Target, a sigma-70 family RNA polymerase sigma factor from Bacillales: MDLSQPRSENSNVLDTAELWLEDLMNEYGNALVNLVFTYVKDWGKAQEIVQDVFVTCYDHYENHKQITSYKAWVYRIAINRAKDATRTAWFRRVLVLNNFFSHIQSKQPSPEKLYENHESQSKLVQAVLSLPLKYREVVLLYYYEELSIKEISNVLNKNQNTIKSRLMRARESLRMILEGSDLNG

Starting minibinder: MLTPEERELLLEIIRALRAKNYDKAFELAQKFGDDPEMLRKFKRAVKRFGDDPEKVVRVAIVLYLWYKRQQ

In silico complex, binder last:
């Protein structure tokens, strides 16, 4: 930081860094909230984590031209923060509070508590959320976020053969879950 | 997108934060809207990063842009 030359009073508009940041938020904000929700299963917490992701992005503006894939870069930050959040006492308290949700005396439906009433999409989303984390994340990154195997390898810090193996096993697990659901319904 | 009025308000907030005039920055931030979560996070950022006004400014910009997208 150069303290000898502060930004002048002539800078009456947001700099290119702020425009760059706004573009990232518009491009990735909603997708990242949905992705992080699959880890923390709390919409408010997911939004907070994604806001922190964009603070991190802003801190890296000086080096942004060295980034070869913004999608992989931003998703890596988001996933790492989401995983850290699942390890905290907060996450454990949320799981213990399942009995507390009998506080349901509220009649008003919360939009955040109502899954979209798209039954086939809801069944698929629920099946994906039921997967062990290591399978869940590769499915989401590959099929929903459309990252390449190489990008997923970078994001998760796993070699490409591990990613391929996890995708194969995840596909098998999803097939069994969805076929079991169809047989029962 | 920010309106010209919203951009000017944000610039005034940034100037106050850079001068470490946090009382004025909070007064100006209240004009942005009545979102208590955004205001709470502004106060938290000042408390956490107040010795580094450029960090506070970056957090404020992220919050301002994020909450504006929600509208």
């Amino acid at each position: 930081m150069d303290l000898s030359q502060p930004r002048s009073e002539n800078s009456n508009v947001l700099d290119t860094a702020e425009l760059w940041l706004e573009d990232l938020m518009n491009e990735y904000g909603n997708a990242l909230v949905n992705l992080v929700f699959t880890y923390v299963k709390d919409w408010g917490k997911a939004q907070e984590i994604v806001q922190d992701v964009f603070v991190t992005c802003y801190d890296h503006y000086e080096n942004h031209k060295q980034i070869t894939s913004y999608k992989a870069w931003v998703y890596r930050i988001a996933i790492n923060r989401a995983k850290d959040a699942t390890r905290t006492a907060w996450f454990r308290r949320v799981l213990v509070l399942n009995n507390f949700f009998s506080h349901i005396q509220s009649k008003q439906p919360s939009p955040e508590k109502l899954y979209e009433n798209h039954e086939s999409q809801s069944k698929l989303v629920q099946a994906v959320l039921s997967l062990p984390l290591k399978y869940r994340e590769v499915v989401l990154l590959y099929y929903y976020e459309e990252l390449s195997i190489k990008e997923i390898s970078n994001v998760l810090n796993k070699n490409q053969n591990t990613i391929k193996s996890r995708l194969m096993r995840a596909r098998e697990s999803l097939r069994m879950i969805l076929e079991g659901s169809d047989l029962n319904g | 997108m920010l309106t010209p009025e919203e951009r000017e308000l944000l610039l005034e907030i940034i100037r106050a934060l850079r001068a470490k005039n946090y009382d004025k920055a909070f007064e100006l931030a209240q004009k942005f809207g009545d979102d208590p979560e955004m205001l709470r996070k502004f106060k938290r950022a000042v408390k956490r990063f107040g010795d580094d006004p450029e960090k506070v400014v970056r957090v404020a910009i992220v919050l301002y842009l994020w909450y504006k997208r929600q509208q």

All structures and binding changes described here are computed predictions, not measurements.

## Mutant 1

The binder receives Arg15→Ile + Glu54→Arg + Arg58→Tyr + Val62→Met. In the starting design, the first parent, Arg58 lies against target Tyr58 and forms a salt bridge with Asp59, while Val62 touches target Met25, Phe54 and Val55. Arg15 and Glu54 have no stable contacts.

Predicted binding is greatly reduced, and no reliable pose emerges. Losing the salt bridge or crowding the site around Val62 could be responsible.

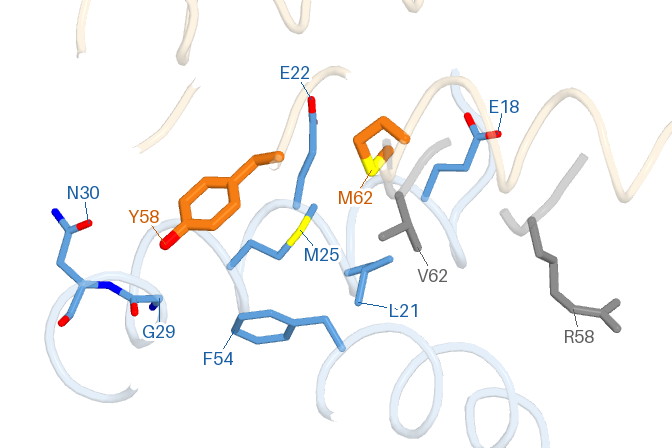
Binder Val62→Met and Arg58→Tyr near target Glu18, Met25 and Phe54, with old side chains gray, new ones orange and target residues blue. Only one of the repeated predictions is pictured each time, with dashes for its possible hydrogen bonds; the text counts only contacts that most of the models share.

## Mutant 2

The substitutions are Lys41→Gln + Leu65→Tyr + Arg69→Lys. Binder Lys41 hydrogen-bonds to target Gln51, and Leu65 rests on target Leu21, Glu22 and Met25. Arg69 touches target Met25 and hydrogen-bonds to Asn30.

This mutant ranks lower and adopts a different pose. Gln41 keeps its hydrogen bond and Lys69 makes one to target Asn26, but Tyr65 has no lasting contact. Its hydroxyl may suit that largely nonpolar patch poorly.

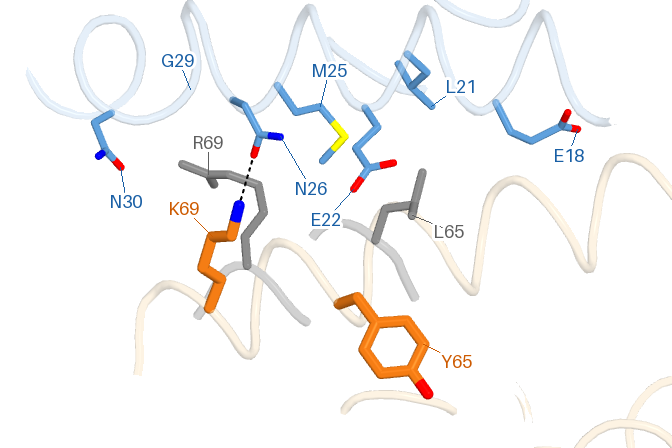
Binder Arg69→Lys and Leu65→Tyr beside target Leu21, Met25, Asn26 and Asn30.

## Mutant 3

Lys41→Val + Arg58→Lys + Trp66→Tyr alters the binder's partners for target Gln51 and Asp59, along with the tryptophan that spans target Gly29, Val33, Val50, Gln51 and Phe54.

Predicted affinity decreases sharply, leaving the placement uncertain. Valine's side chain cannot hydrogen-bond, and tyrosine offers less nonpolar surface than tryptophan, so either might contribute.

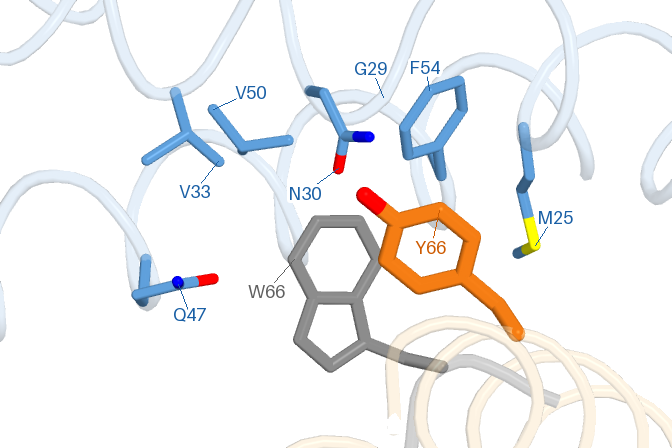
Binder Trp66→Tyr among target Gly29, Val33, Val50 and Phe54.

## Mutant 4

Four binder leucines change in Leu2→Phe + Leu10→Ile + Leu11→Phe + Leu63→Val. Leu10 touches target Leu14, and Leu11 covers the target loop from Asn12 to Leu14. Leu2 only grazes target Leu14, as Leu63 does Gln51.

The set is predicted to be very damaging. With no dependable pose, it is unclear why these fairly conservative swaps cost so much.

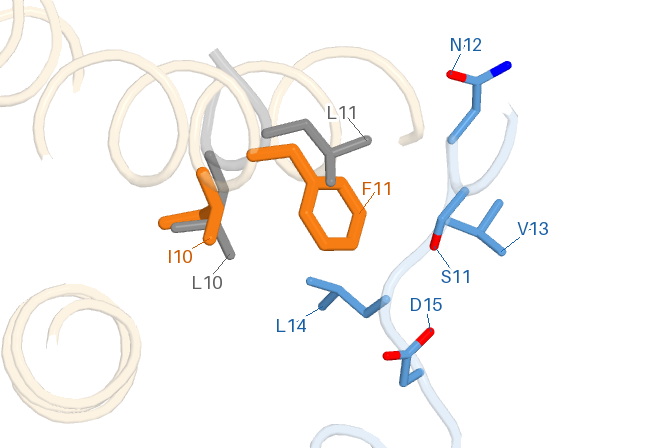
Binder Leu11→Phe and Leu10→Ile, overlaid on the parent's pose near target Asn12, Val13 and Leu14.

## Mutant 5

Next is Glu54→Asp + Lys55→Leu + Arg58→Ala + Arg69→Phe. Binder Lys55 and Arg58 both pair with target Asp59, Arg69 contacts target Met25 and Asn30, and Glu54 has no steady partner.

The mutant underperforms badly in silico and has no well-defined pose. Removing both positive partners of Asp59 is a plausible cause.

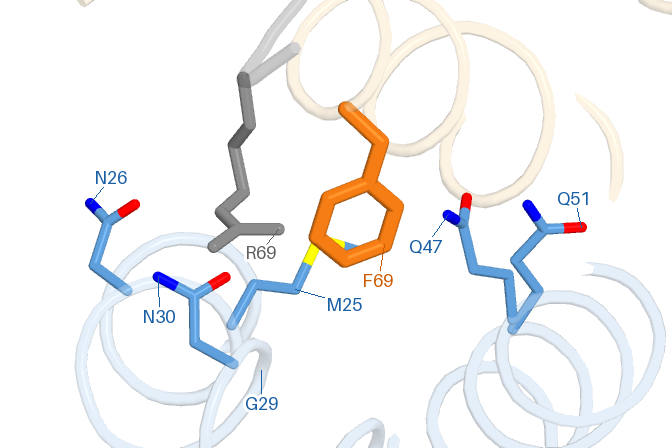
Binder Arg69→Phe, overlaid on the parent's pose near target Met25, Asn26 and Asn30.

## Mutant 6

Glu54→Gln + Arg58→Lys + Leu63→Phe + Tyr67→Leu all fall in the binder's fourth helix. Arg58 engages target Tyr58 and Asp59, Leu63 and Tyr67 just brush target Gln51, and Glu54 holds no contact.

It ranks far lower, without a trustworthy pose. Lysine preserves the charge at 58 and the other positions hardly meet the target, so the contacts leave this result unexplained.

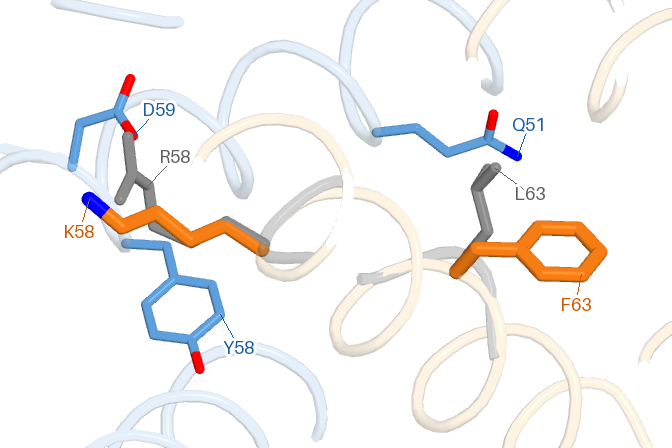
Binder Arg58→Lys and Leu63→Phe, overlaid on the parent's pose near target Gln51, Tyr58 and Asp59.

## Mutant 7

In Leu2→Gly + Leu11→His + Lys41→Asn, the outgoing binder residues respectively skim target Leu14, cover Asn12 to Leu14, and hydrogen-bond to Gln51.

Predicted binding falls steeply, and the binder cannot be placed with confidence. Asparagine may be too short to reach Gln51, and histidine may suit the loop's nonpolar side chains poorly.

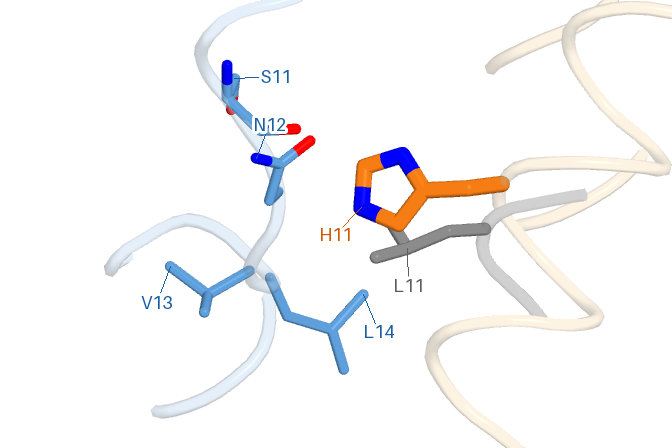
Binder Leu11→His, overlaid on the parent's pose near target Asn12, Val13 and Leu14.

## Mutant 8

This mutant carries Arg58→Lys + Ile61→Thr + Arg69→Leu. Binder Arg58 contacts target Tyr58 and Asp59, Ile61 touches target Glu18 and Tyr58, and Arg69 reaches target Met25 and Asn30.

Predicted binding is improved, and all three substitutions pass into the new parent. Lys58 keeps both contacts, Thr61 retains only Tyr58, and Leu69 settles against Met25 and Asn26. Binder Trp66 trades target Gly29 for Gln47, and Val62 loses Met25. Leucine may be a better match for the nonpolar Met25, though no substitution is tested alone. Lys58 now looks an unlikely sole cause of the losses in mutants 3 and 6.

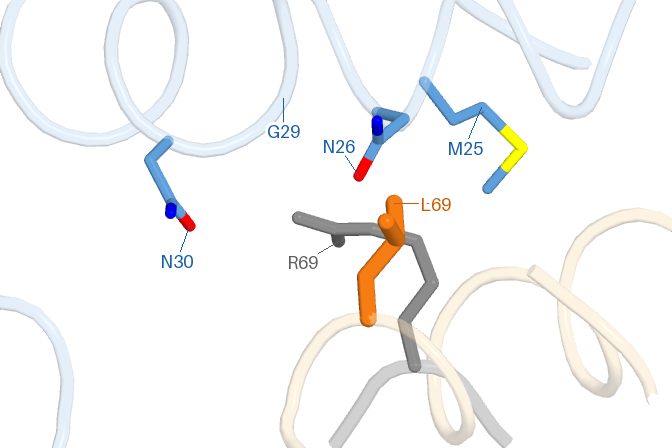
Binder Arg69→Leu beside target Met25, Asn26, Gly29 and Asn30.

## Mutant 9

The new parent takes Val59→Phe + Thr61→Ile + Trp66→Tyr. Binder Val59 touches target Val55, and Thr61 touches target Tyr58. Trp66 spans target Met25, Val33, Gln47, Val50, Gln51 and Phe54.

Predicted affinity decreases markedly. Phe59 still meets Val55 and Ile61 regains Glu18, but Tyr66 misses Val50 and Phe54, and binder Met1 leaves target Glu22. Tyrosine probably fills the hydrophobic site less well than tryptophan, which also fits mutant 3.

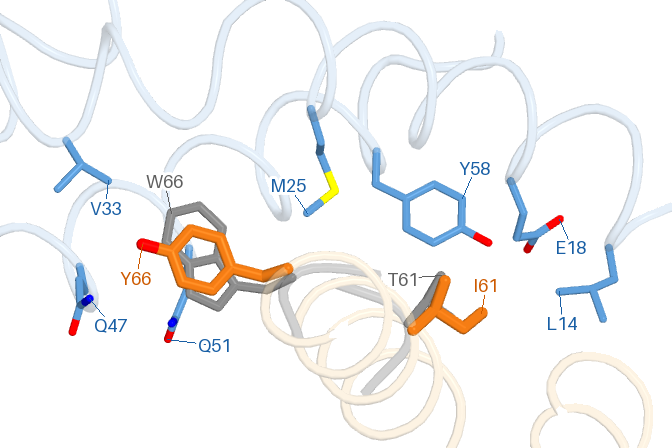
Binder Trp66→Tyr and Thr61→Ile with target Glu18, Met25, Val33, Gln51 and Tyr58.

## Mutant 10

Here the binder has Arg7→Lys + Arg15→Val + Val62→Ser. Arg7 lies on target Leu14 and forms a salt bridge with Glu22. Arg15 hydrogen-bonds to the backbone of target Ser11, and Val62 nestles against target Gln51, Phe54 and Val55.

The result ranks well below the parent. Lys7 merely grazes target Leu19, Val15 has no stable contact, and Ser62 keeps only Val55, though binder Trp66 regains target Gly29. Losing two polar links and part of the central packing likely adds up.

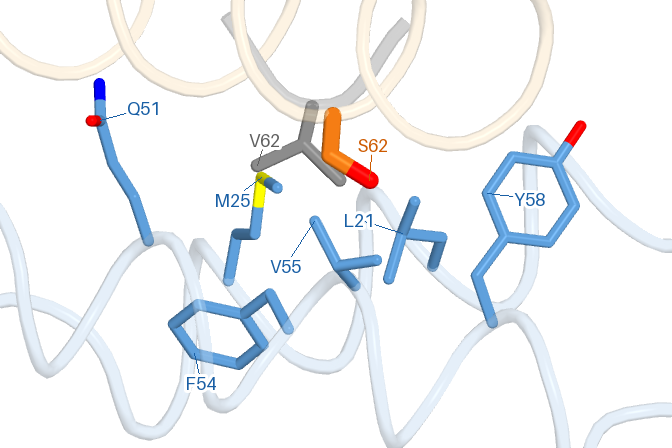
Binder Val62→Ser near target Gln51, Phe54 and Val55.

## Mutant 11

Met1→Ile + Leu10→Ala + Leu11→Ala + Ile14→Val changes the binder's N-terminal region. Met1 touches target Glu22, Leu10 and Leu11 contact the target's Asn12 to Leu14 loop, and Ile14 brushes target Leu14 and Glu18.

Predicted binding is strongly reduced. Positions 10, 11 and 14 make no stable contacts, and Ile1 scarcely reaches Glu22. Binder Leu2 loses its backbone hydrogen bond to Glu22, and Arg7 switches its salt bridge to target Asp15. Shrinking three neighbors together probably leaves too little surface against the loop.

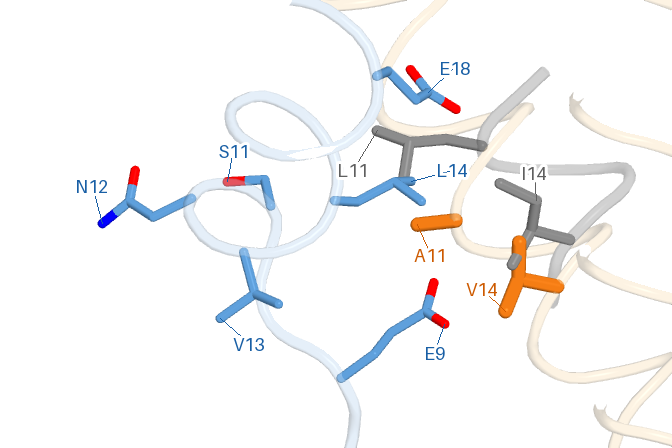
Binder Leu11→Ala and Ile14→Val beside target Val13, Leu14 and Glu18.

## Mutant 12

The substitutions are Arg7→Tyr + Leu10→Ile + Ile14→Asp + Leu65→Ile. Binder Arg7, Leu10 and Ile14 surround target Leu14, with Arg7 also pairing with Glu22. Leu65 covers target Leu21, Glu22 and Met25.

In silico, this mutant underperforms by a wide margin. Ile65 preserves its contacts, but Tyr7 moves to target Glu18, Ile10 and Asp14 disengage, and binder Leu11 loses target Asn12 and Val13. New contacts, including a salt bridge from binder Arg44 to target Glu48, do not compensate. The first helix's loosened hold is the likelier cause.

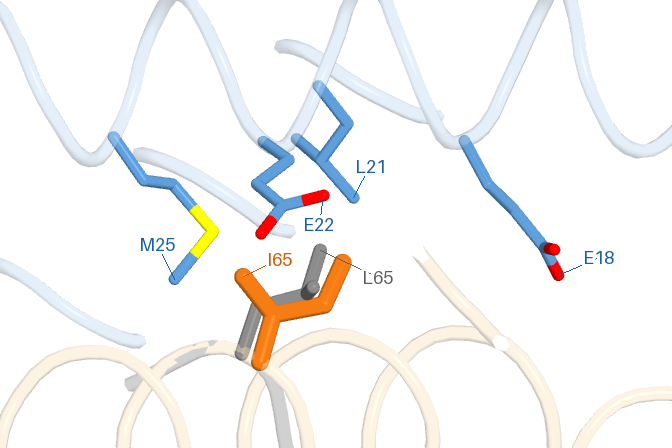
Binder Leu65→Ile with target Glu18, Leu21, Glu22 and Met25.

## Mutant 13

Leu11→Trp + Lys58→Arg + Leu65→Ser replaces the binder residues facing three target patches: Asn12 to Leu14, Tyr58 with Asp59, and Leu21 with Glu22 and Met25.

Predicted affinity drops substantially, and the pose shifts. Arg58 keeps both contacts, but Trp11 touches only Val13 and Ser65 only Met25. Binder Trp66 exchanges target Phe54 for Gly29, and Met1 loses Glu22. Serine seems too small and polar for its patch, although the bulky Trp11 may contribute.

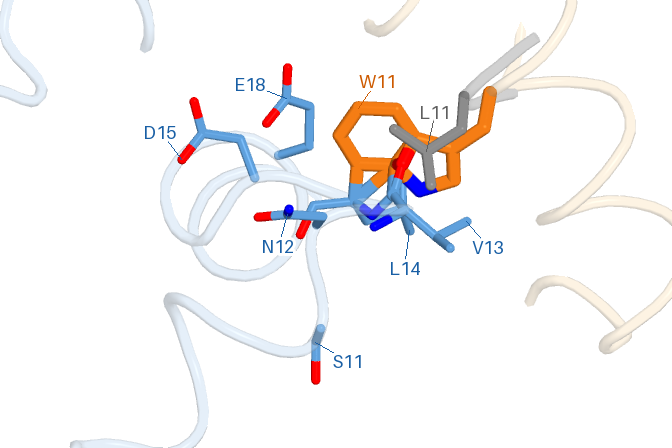
Binder Leu11→Trp near target Asn12, Val13 and Leu14.

## Mutant 14

The binder's fourth helix receives Val59→Ala + Val62→Leu + Leu63→Phe + Leu69→Arg. Val59 touches target Val55, Val62 meets target Gln51, Phe54 and Val55, Leu63 grazes Gln51, and Leu69 lies on target Met25 and Asn26.

The combination is predicted to be highly damaging and yields no credible pose. Position 62 may have little spare room, as mutant 1 also suggests, but Phe63 recurs from mutant 6 and could equally be responsible.

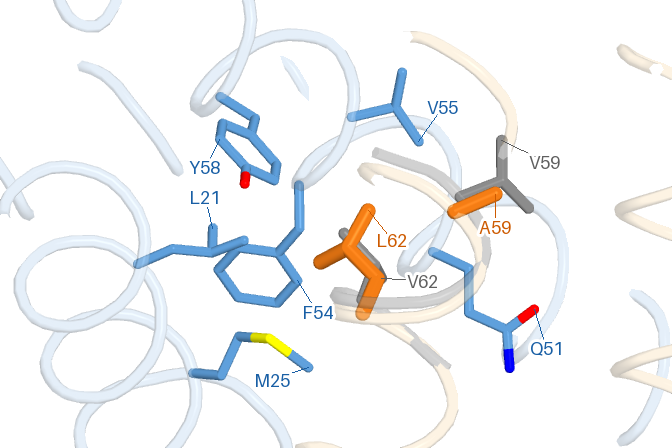
Binder Val62→Leu and Val59→Ala near target Gln51, Phe54 and Val55.

## Mutant 15

This mutant combines Leu11→Ala + Ala29→Leu + Lys55→Gln + Leu65→Phe. Binder Leu11 covers target Asn12 to Leu14, and Ala29 has no stable contact. Lys55 now only skims target Val55 and Asp59, while Leu65 rests on target Leu21, Glu22 and Met25.

Predicted affinity increases, and all four substitutions are kept. Phe65 holds leucine's contacts and adds target Glu18. Ala11 touches only Val13, while Leu29 and Gln55 change little at the interface. Binder Val62 gains target Met25, Leu69 gains Gly29, and Leu2 replaces Met1 against Glu22. The broad ring, lacking the hydroxyl tried in mutant 2, plausibly helps most, but its effect is not isolated.

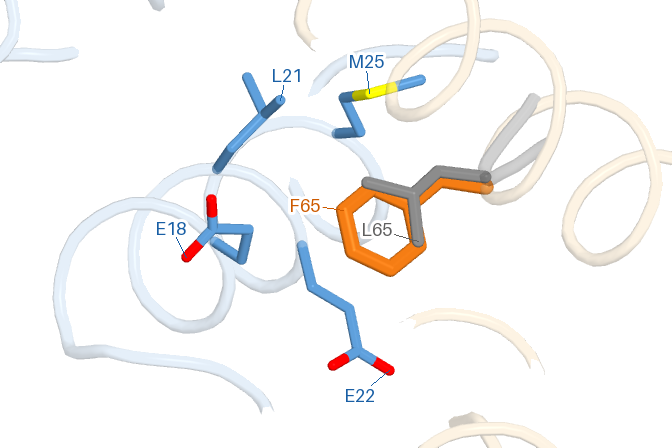
Binder Leu65→Phe against target Glu18, Leu21, Glu22 and Met25.

## What the predictions favor

Mutant 15 is the best design overall, ranking far above the start with a confidently predicted interface.

Final sequence: MLTPEERELLAEIIRALRAKNYDKAFELLQKFGDDPEMLRKFKRAVKRFGDDPEQVVKVATVLYFWYKLQQ

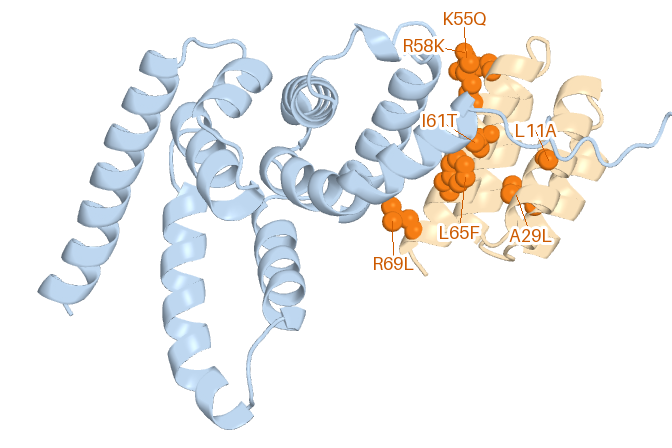
The final complex, with the target pale blue, the binder pale orange and side chains that differ from the start as orange spheres.

The predictions favor a largely hydrophobic face on the binder's fourth helix. It has a compact valine at 62 against target Met25, Phe54 and Val55, phenylalanine at 65 over target Leu21 and Met25, tryptophan at 66 reaching target Val50 and Phe54, and leucine at 69 near target Gly29. A small threonine at 61 suffices beside target Tyr58.

Polar links border this face: binder Lys58 to target Asp59, Lys41 to Gln51, Gln70 to Asn30, and Arg7 to Glu22. On the first helix, binder Leu10 and Ile14 rest against target Leu14 and Glu18, and position 11 can be alanine when both are retained.

Changes to avoid, each seen only in combination, include tyrosine at binder position 66, serine or tyrosine at 65, resizing Val62, removing the positive charge at 58, replacing Arg7, and trimming several first-helix side chains at once.